# Reading the interface between a minibinder and Protein yippee-like

The target is Protein yippee-like, from a bony vertebrate: MCVAGVLLTAHLLPPRQALGSLCSPWAAPRVGPLPLAPAMVRISKPKTFQAYLDDCHRRYSCAHCRAHLANHDDLISKSFQGSQGRAYLFNSVVNVGCGPAEERVLLTGLHAVADIHCENCKTTLGWKYEQAFESSQKYKEGKYIIELNHMIKDNGWD

The starting design is a 64-residue minibinder: GGEEEEEEIMELMKKNPKFFKRFRKKMRKRYKIKPDDYKFSKKQEKKFLKAFRKEFKKWKKRNQ

Predicted structure:
Amino acid sequence: MCVAGVLLTAHLLPPRQALGSLCSPWAAPRVGPLPLAPAMVRISKPKTFQAYLDDCHRRYSCAHCRAHLANHDDLISKSFQGSQGRAYLFNSVVNVGCGPAEERVLLTGLHAVADIHCENCKTTLGWKYEQAFESSQKYKEGKYIIELNHMIKDNGWD
Amino acid sequence: GGEEEEEEIMELMKKNPKFFKRFRKKMRKRYKIKPDDYKFSKKQEKKFLKAFRKEFKKWKKRNQ
């Protein structure tokens, strides 16, 4: 559970009809008969965002809402920069939504990038590299940039 | 509007990769950027694209 957090599931019979939101038997209100599994009384941790990196030894979280964003083990490089300061390149992130990809001019050439935001609080975080047009830059494809001003270190950092 | 102009400049960049690379080296010195990459704001990008077009026009004149 340290890598990409897995949402708790009500390991029940309830199918994920439209949304997969799991806190309510009525989230699947229309398909078929009454929920087959009565709620066994299981007290789970309250959730405030979709994915949790609970056992990560070094975690980055959203500076605004504290949603978990990335495991330090997925950090590729600290040597990036956006218009608001230093930025880190990650192999993968959680709780992040992407906007549409646009061609943008970066200092290393043309790229297709998508702005990314915290899925929990919608604050802007950085960008995702969708395509690099120069072969020397293709190692960034599919990777995520988060600007330091948008994250905090909140678990396992000493 | 402005988006079609920017797309035209980006096409020039694609068609002139050696010139574009030299231009970026000049701009890296101008912005004093040492990181592996730098992503501009939209306002900075517009200035970068216009500077590219201006330098490209000068370069073309010298090669005529």

The site centers on the target's stretch from E102 to L110, which runs from a strand into a loop, and on the neighboring segment from S77 to S83. The binder meets it with three helices and a short strand flanked by loops.

All structures and outcomes here come from computation, and none has been measured at the bench. Each candidate is compared with the template, meaning the best design so far, and substitutions always refer to the binder.

## Charged side chains on the helices and strand

Does E45→D damage binding? It does; predicted binding suffers. In the binder's third helix, E45 lies against the target's R104 and forms a salt bridge with it. Aspartate keeps the bridge but loses the packing, which suggests that glutamate's extra methylene is useful.

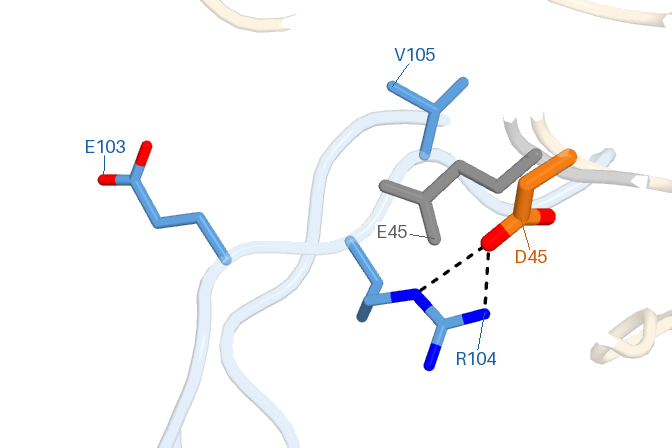
E45→D near target E103, R104 and V105, with the old side chain in gray, the new one in orange and target residues in blue. Each close-up shows one of several predicted models, with close polar atoms joined by dashes; the text goes by what most predictions agree on, which may be fewer bonds.

Is K14→Y a better binder than the template? No, it is predicted to be a poorer one. K14, in the first helix, pairs with the target's E103 and touches L110 and F133. Tyrosine keeps the hydrophobic contacts but cannot make the salt bridge, the likely source of the loss.

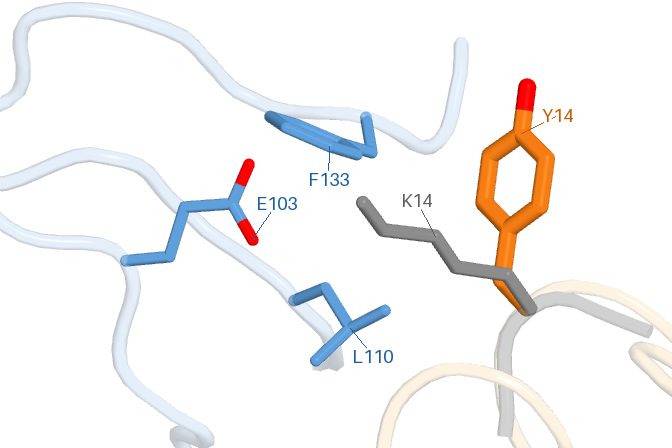
K14→Y beside target E103, L110 and F133.

Does K39→E gain or lose affinity? It loses a great deal of predicted affinity. K39 sits on the binder's strand, against the target's L106 and W127 and close to the like-charged R104. Glutamate does bridge to R104, but it gives up L106 and approaches the target's acidic D115 and E147, while binder E45 loses its own hold on R104. The new ion pair seems to cost more than it brings.

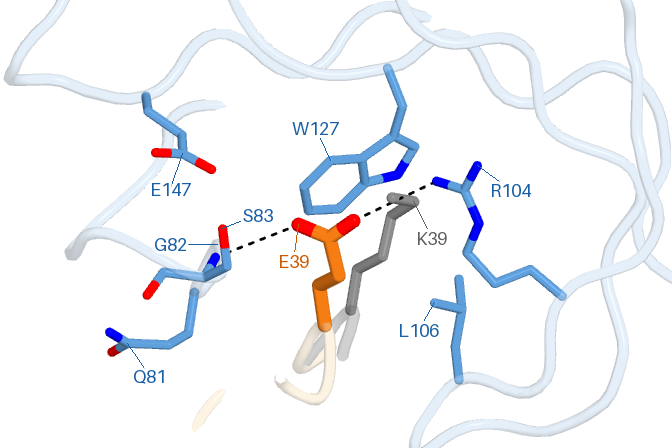
K39→E among target Q81, R104, L106, W127 and E147.

Does E45→G harm binding? Yes, severely in the prediction, which can no longer place the binder with confidence. Glycine removes the side chain that engages the target's R104, and it may also weaken the third helix.

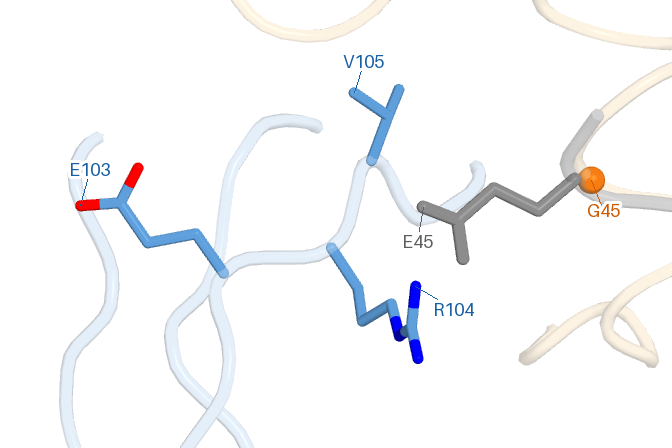
E45→G facing target E103, R104 and V105.

## The strand and the loop before it

Does D37→Y improve on the template? No, it is modelled as a far poorer binder, with no dependable docking position. On the binder's strand, D37 hydrogen-bonds to the target's L107 and T108 backbone and to the T108 and Y129 side chains, and it forms a salt bridge with K140. A bulky, neutral ring is unlikely to replace a small carboxylate in such a network.

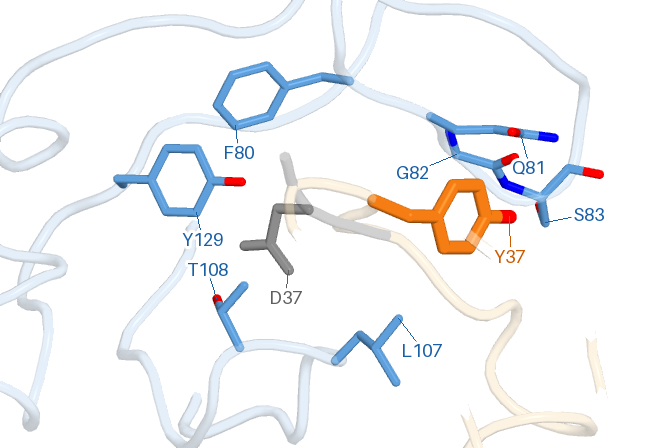
D37→Y, laid onto the template's pose, near target F80, Q81, L107, T108 and Y129.

Does affinity rise or fall with K39→I? It is predicted to fall. Isoleucine still touches the target's L106 and W127, and it removes the like charge near R104. However, binder D37 and Y38 lose hydrogen bonds to the backbone of the target's L107–T108 loop. The branched side chain may shift how the strand sits.

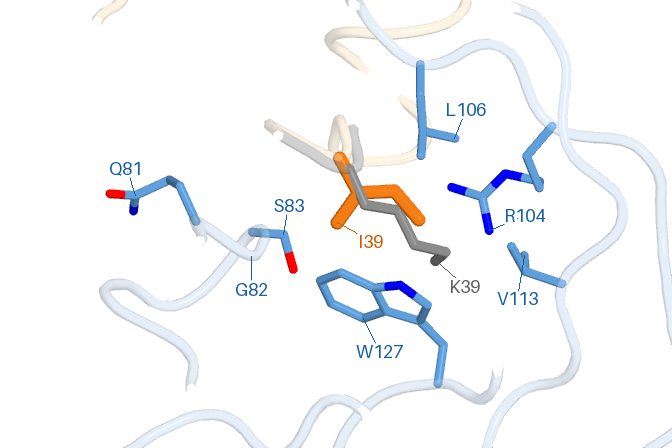
K39→I near target Q81, R104, L106 and W127.

Does D36→F weaken binding? It doesn't; computed binding stays about the same. In the loop before the strand, D36 hydrogen-bonds to the target's S77, pairs backbones with S79 and touches F80. Phenylalanine keeps only a contact with S79. Those polar bonds appear dispensable, though a new hydrogen bond from binder E45 to the target's V105 backbone may compensate.

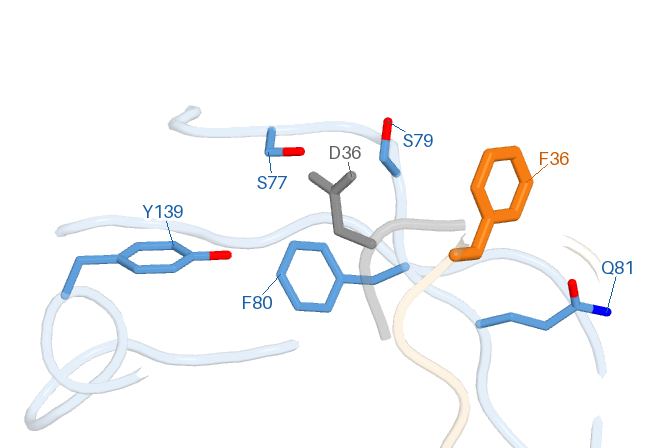
D36→F beside target S77, S79 and F80.

## Around the target's R104, V105 and L107

Is the E45→N version the better binder? No, the prediction makes it poorer. Asparagine loses both the salt bridge and the packing with the target's R104, and it merely grazes V105. Taken with aspartate and glycine, this suggests that the position benefits from glutamate's combination of reach and charge.

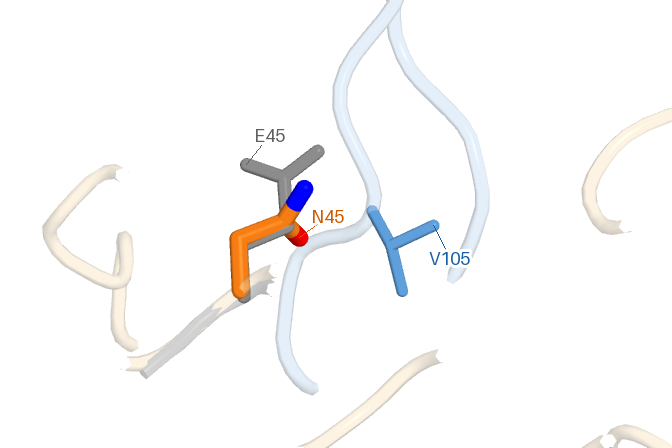
E45→N near target V105, with the old binder laid onto the new pose.

Does F20→I gain or lose affinity? It is expected to lose affinity. From the second helix, F20 rests on the target's V105 and G109, whereas isoleucine makes no lasting contact with the target. Hydrophobicity alone seems insufficient without the ring's reach.

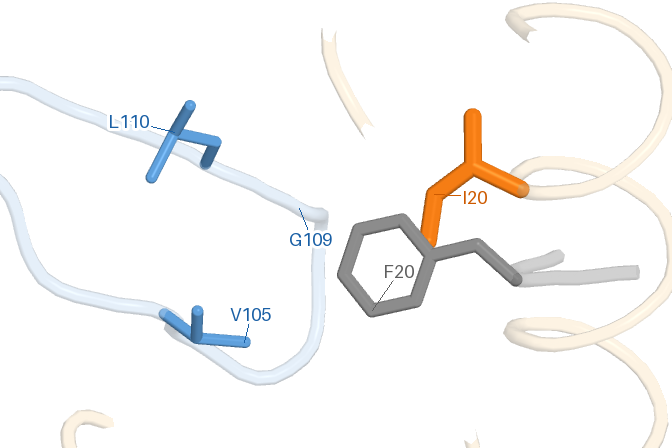
F20→I facing target V105, G109 and L110.

Does Y38→S damage binding? It does; modelled binding suffers. Serine at this strand position touches the target's Q81 and L107 and pairs with the L107 backbone, just as tyrosine does. The contacts don't explain the decline, although a smaller side chain would bury less surface.

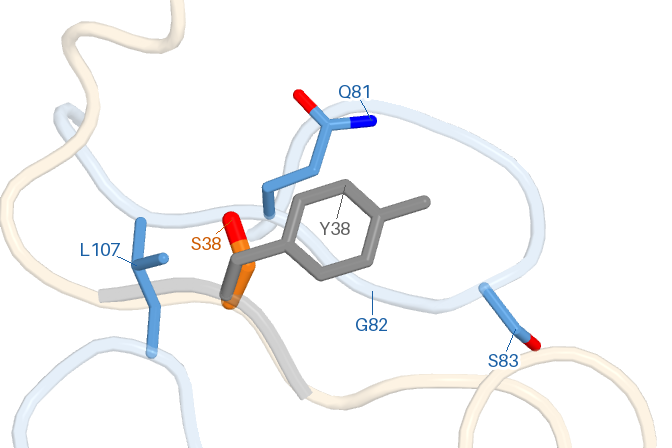
Y38→S between target Q81 and L107.

Is M13→F/R28→F/Y38→Q/E45→D a better binder than the template? No, it is predicted to be far poorer, and its placement is uncertain. In the template, M13 covers the target's V105 and L110, R28 and Y38 lean on L107, and E45 holds R104. E45→D is unfavorable alone, but blame for this larger drop cannot be divided.

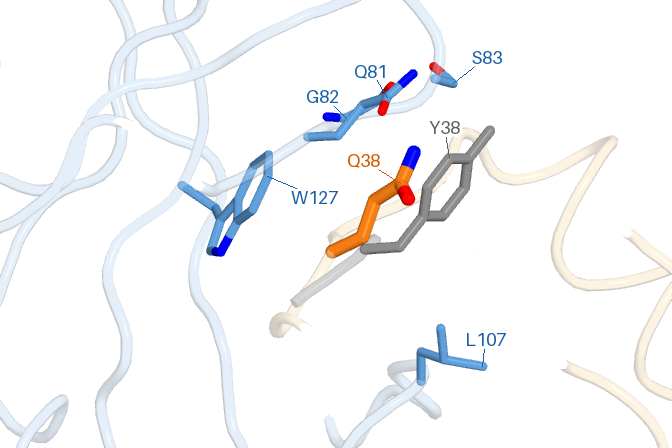
Y38→Q, laid onto the template's pose, near target Q81, L107 and W127.

Which way does affinity move with M13→S/R28→T/E45→Q/F48→Y? It falls sharply in the prediction, and no reliable complex emerges. Binder M13 and F48, which both meet the target's V105, become more polar. The side chain at 28, next to L107, gets shorter, and E45 loses the charge that pairs with R104. Any of these could contribute.

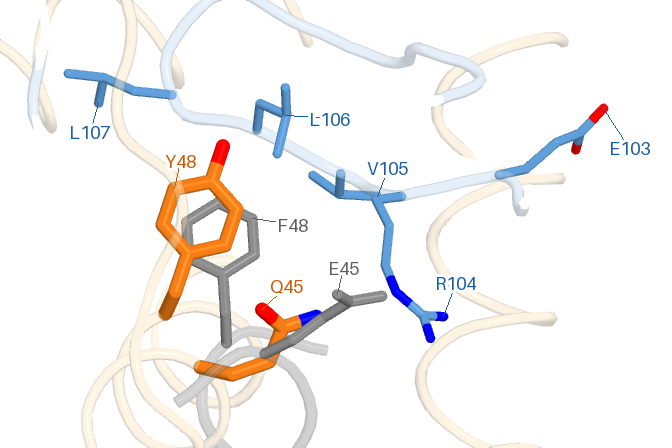
F48→Y and E45→Q around target R104, V105 and L107.

## Helix faces and strand contacts

Does K14→R hurt binding? It doesn't; predicted binding improves, and this candidate becomes the template. Arginine keeps the salt bridge with the target's E103 and the contact with L110, while letting go of F133. Its broad guanidinium group may pair better with the glutamate. Since tyrosine keeps F133 and fares worse, charge looks more important here than that contact.

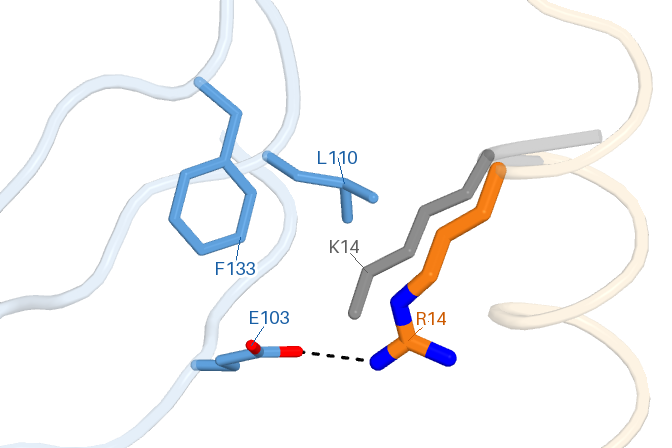
K14→R beside target E103, L110 and F133.

Does M13→W/R14→N/R24→Y/Q44→K outdo the new template? No, it is computed to bind far less well. W13 moves from the target's V105 to G109 and L110, and N14 forfeits the E103 salt bridge. Y24 lies along L107 to G109 without arginine's hydrogen bond to L107 or its bridge to E134. Position 44 stays clear of the target either way. Losing the charge at 14 is a plausible factor, though not an isolated one.

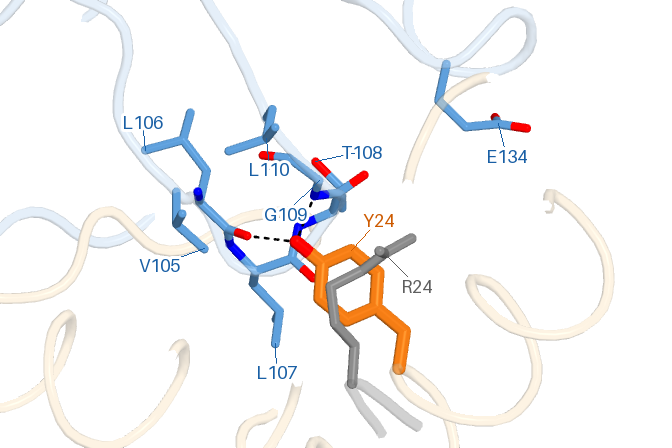
R24→Y along target L107, T108, G109 and E134.

Does K39→I gain or lose affinity with R14 in place? It again loses predicted affinity. Isoleucine keeps the target's W127 and picks up G82, but gives up L106 and a backbone bond to S83. Binder D37 and Y38 once more lose hydrogen bonds to the target's loop, supporting the idea that lysine helps seat the strand.

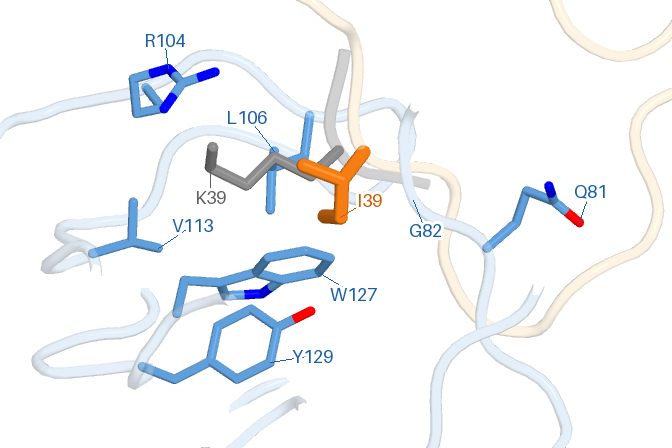
K39→I near target Q81, G82, L106 and W127.

Does R24→I/I33→S/D37→I/L49→M impair binding? Yes, predicted binding suffers badly, and the binder finds no trustworthy position. In the template, R24 and I33 contact the target's L107, L49 just brushes V105, and D37 makes its polar network. Removing that carboxylate is a natural suspect, given D37→Y, but the other substitutions may also count.

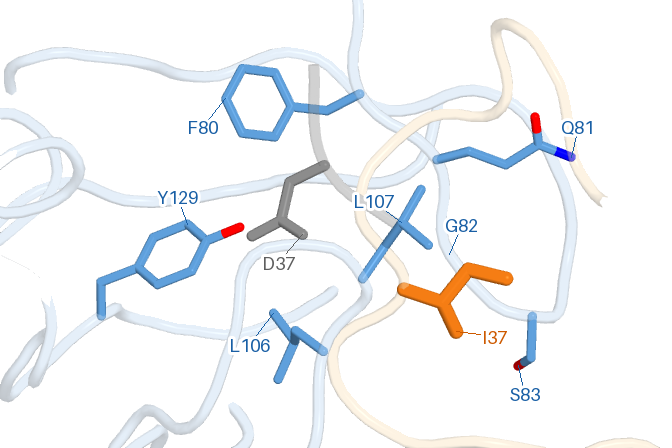
D37→I, laid onto the template's pose, near target F80, Q81, L107 and Y129.

Is M10→F/M13→R/E45→N/F48→H a stronger binder than the template? No, it is modelled as much weaker, without a convincing bound arrangement. Binder M10, M13 and F48 all touch the target's V105, and this candidate puts charged or polar groups at 13 and 48. It also removes E45's charge next to R104. The individual effects cannot be separated.

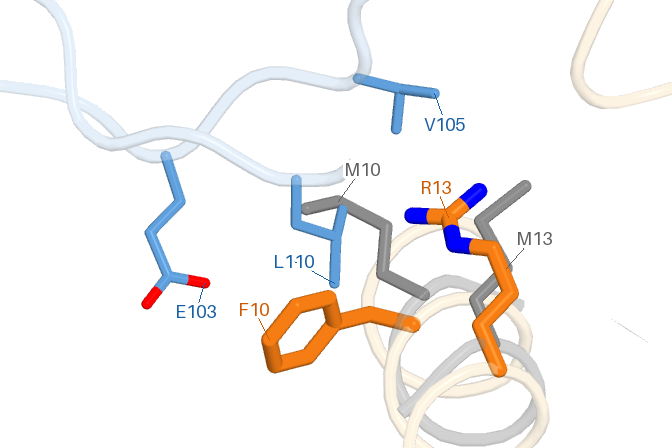
M10→F and M13→R, laid onto the template's pose, near target E103, V105 and L110.

## Beside the target's F80 and L107

Does P35→A gain or lose affinity? It gains a great deal of predicted affinity and becomes the template. In the loop leading into the strand, proline touches the target's F80 and Q81, while alanine touches only F80. The contacts don't account for the gain. Perhaps removing proline's rigid ring lets the loop and strand settle more comfortably.

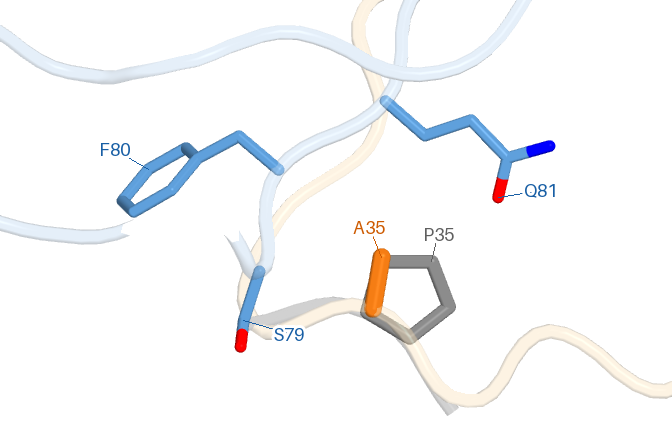
P35→A beside target S79, F80 and Q81.

Does R24→A/R28→A/K42→R/L49→M damage binding? It doesn't; computed binding improves, and these substitutions are carried forward. Both alanines in the second helix sit against the target's L107, although R24's hydrogen bond and its bridge to E134 disappear. R42 keeps lysine's salt bridge with the target's E102, and M49 rests against V105, which leucine hardly reached. Binder E45 also gains a hydrogen bond to the V105 backbone. A snugger hydrophobic fit may be responsible, but the credit belongs to the group.

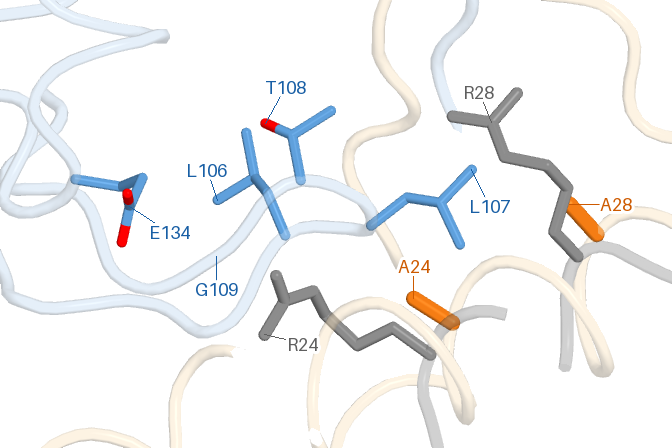
R24→A and R28→A near target L107, T108 and E134.

## What this target wants from a binder

That last candidate is the best overall. It carries K14→R/R24→A/R28→A/P35→A/K42→R/L49→M and is predicted to bind far better than the starting design, with a confidently modelled interface.

Its sequence is: GGEEEEEEIMELMRKNPKFFKRFAKKMAKRYKIKADDYKFSRKQEKKFMKAFRKEFKKWKKRNQ

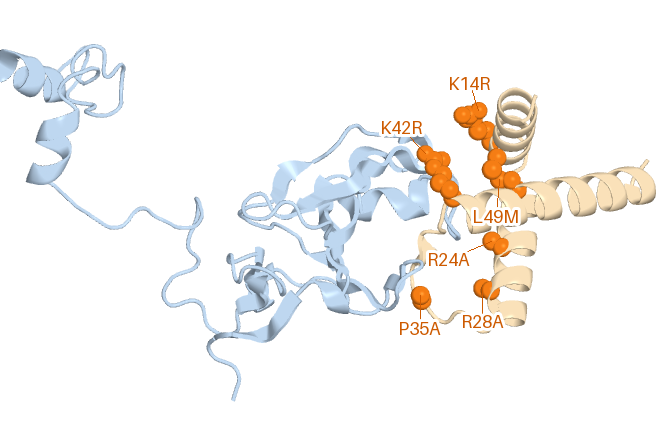
The final complex, with the target in pale blue, the binder in pale orange and side chains that differ from the start as orange spheres.

The predictions favor a short binder strand that bonds to the target's backbone at both Q81 and L107. It needs a small acid at 37 to engage the target's T108, Y129 and K140. Tyrosine is preferred to serine at 38, and lysine to glutamate or isoleucine at 39, where it reaches the target's D115 in the final design. In the preceding loop, alanine is strongly favored over proline at 35, while 36 tolerates phenylalanine.

On the helices, the predictions favor complementary charges: arginine at 14 for the target's E103, and glutamate at 45 for R104. Position 42 stays basic, opposite E102. Binder M10, M13, F20, F40, F48 and M49 form a hydrophobic cover over the target's V105, and alanines at 24 and 28 fit beside L107, though they are tested only as part of a group.

The changes to avoid are a bulky neutral residue at 37, loss of the charge at 14, a shorter or neutral side chain at 45, and loss of the ring at 20. Combinations that put polar groups around the target's V105 also fare badly in the predictions, although each of them alters E45 too.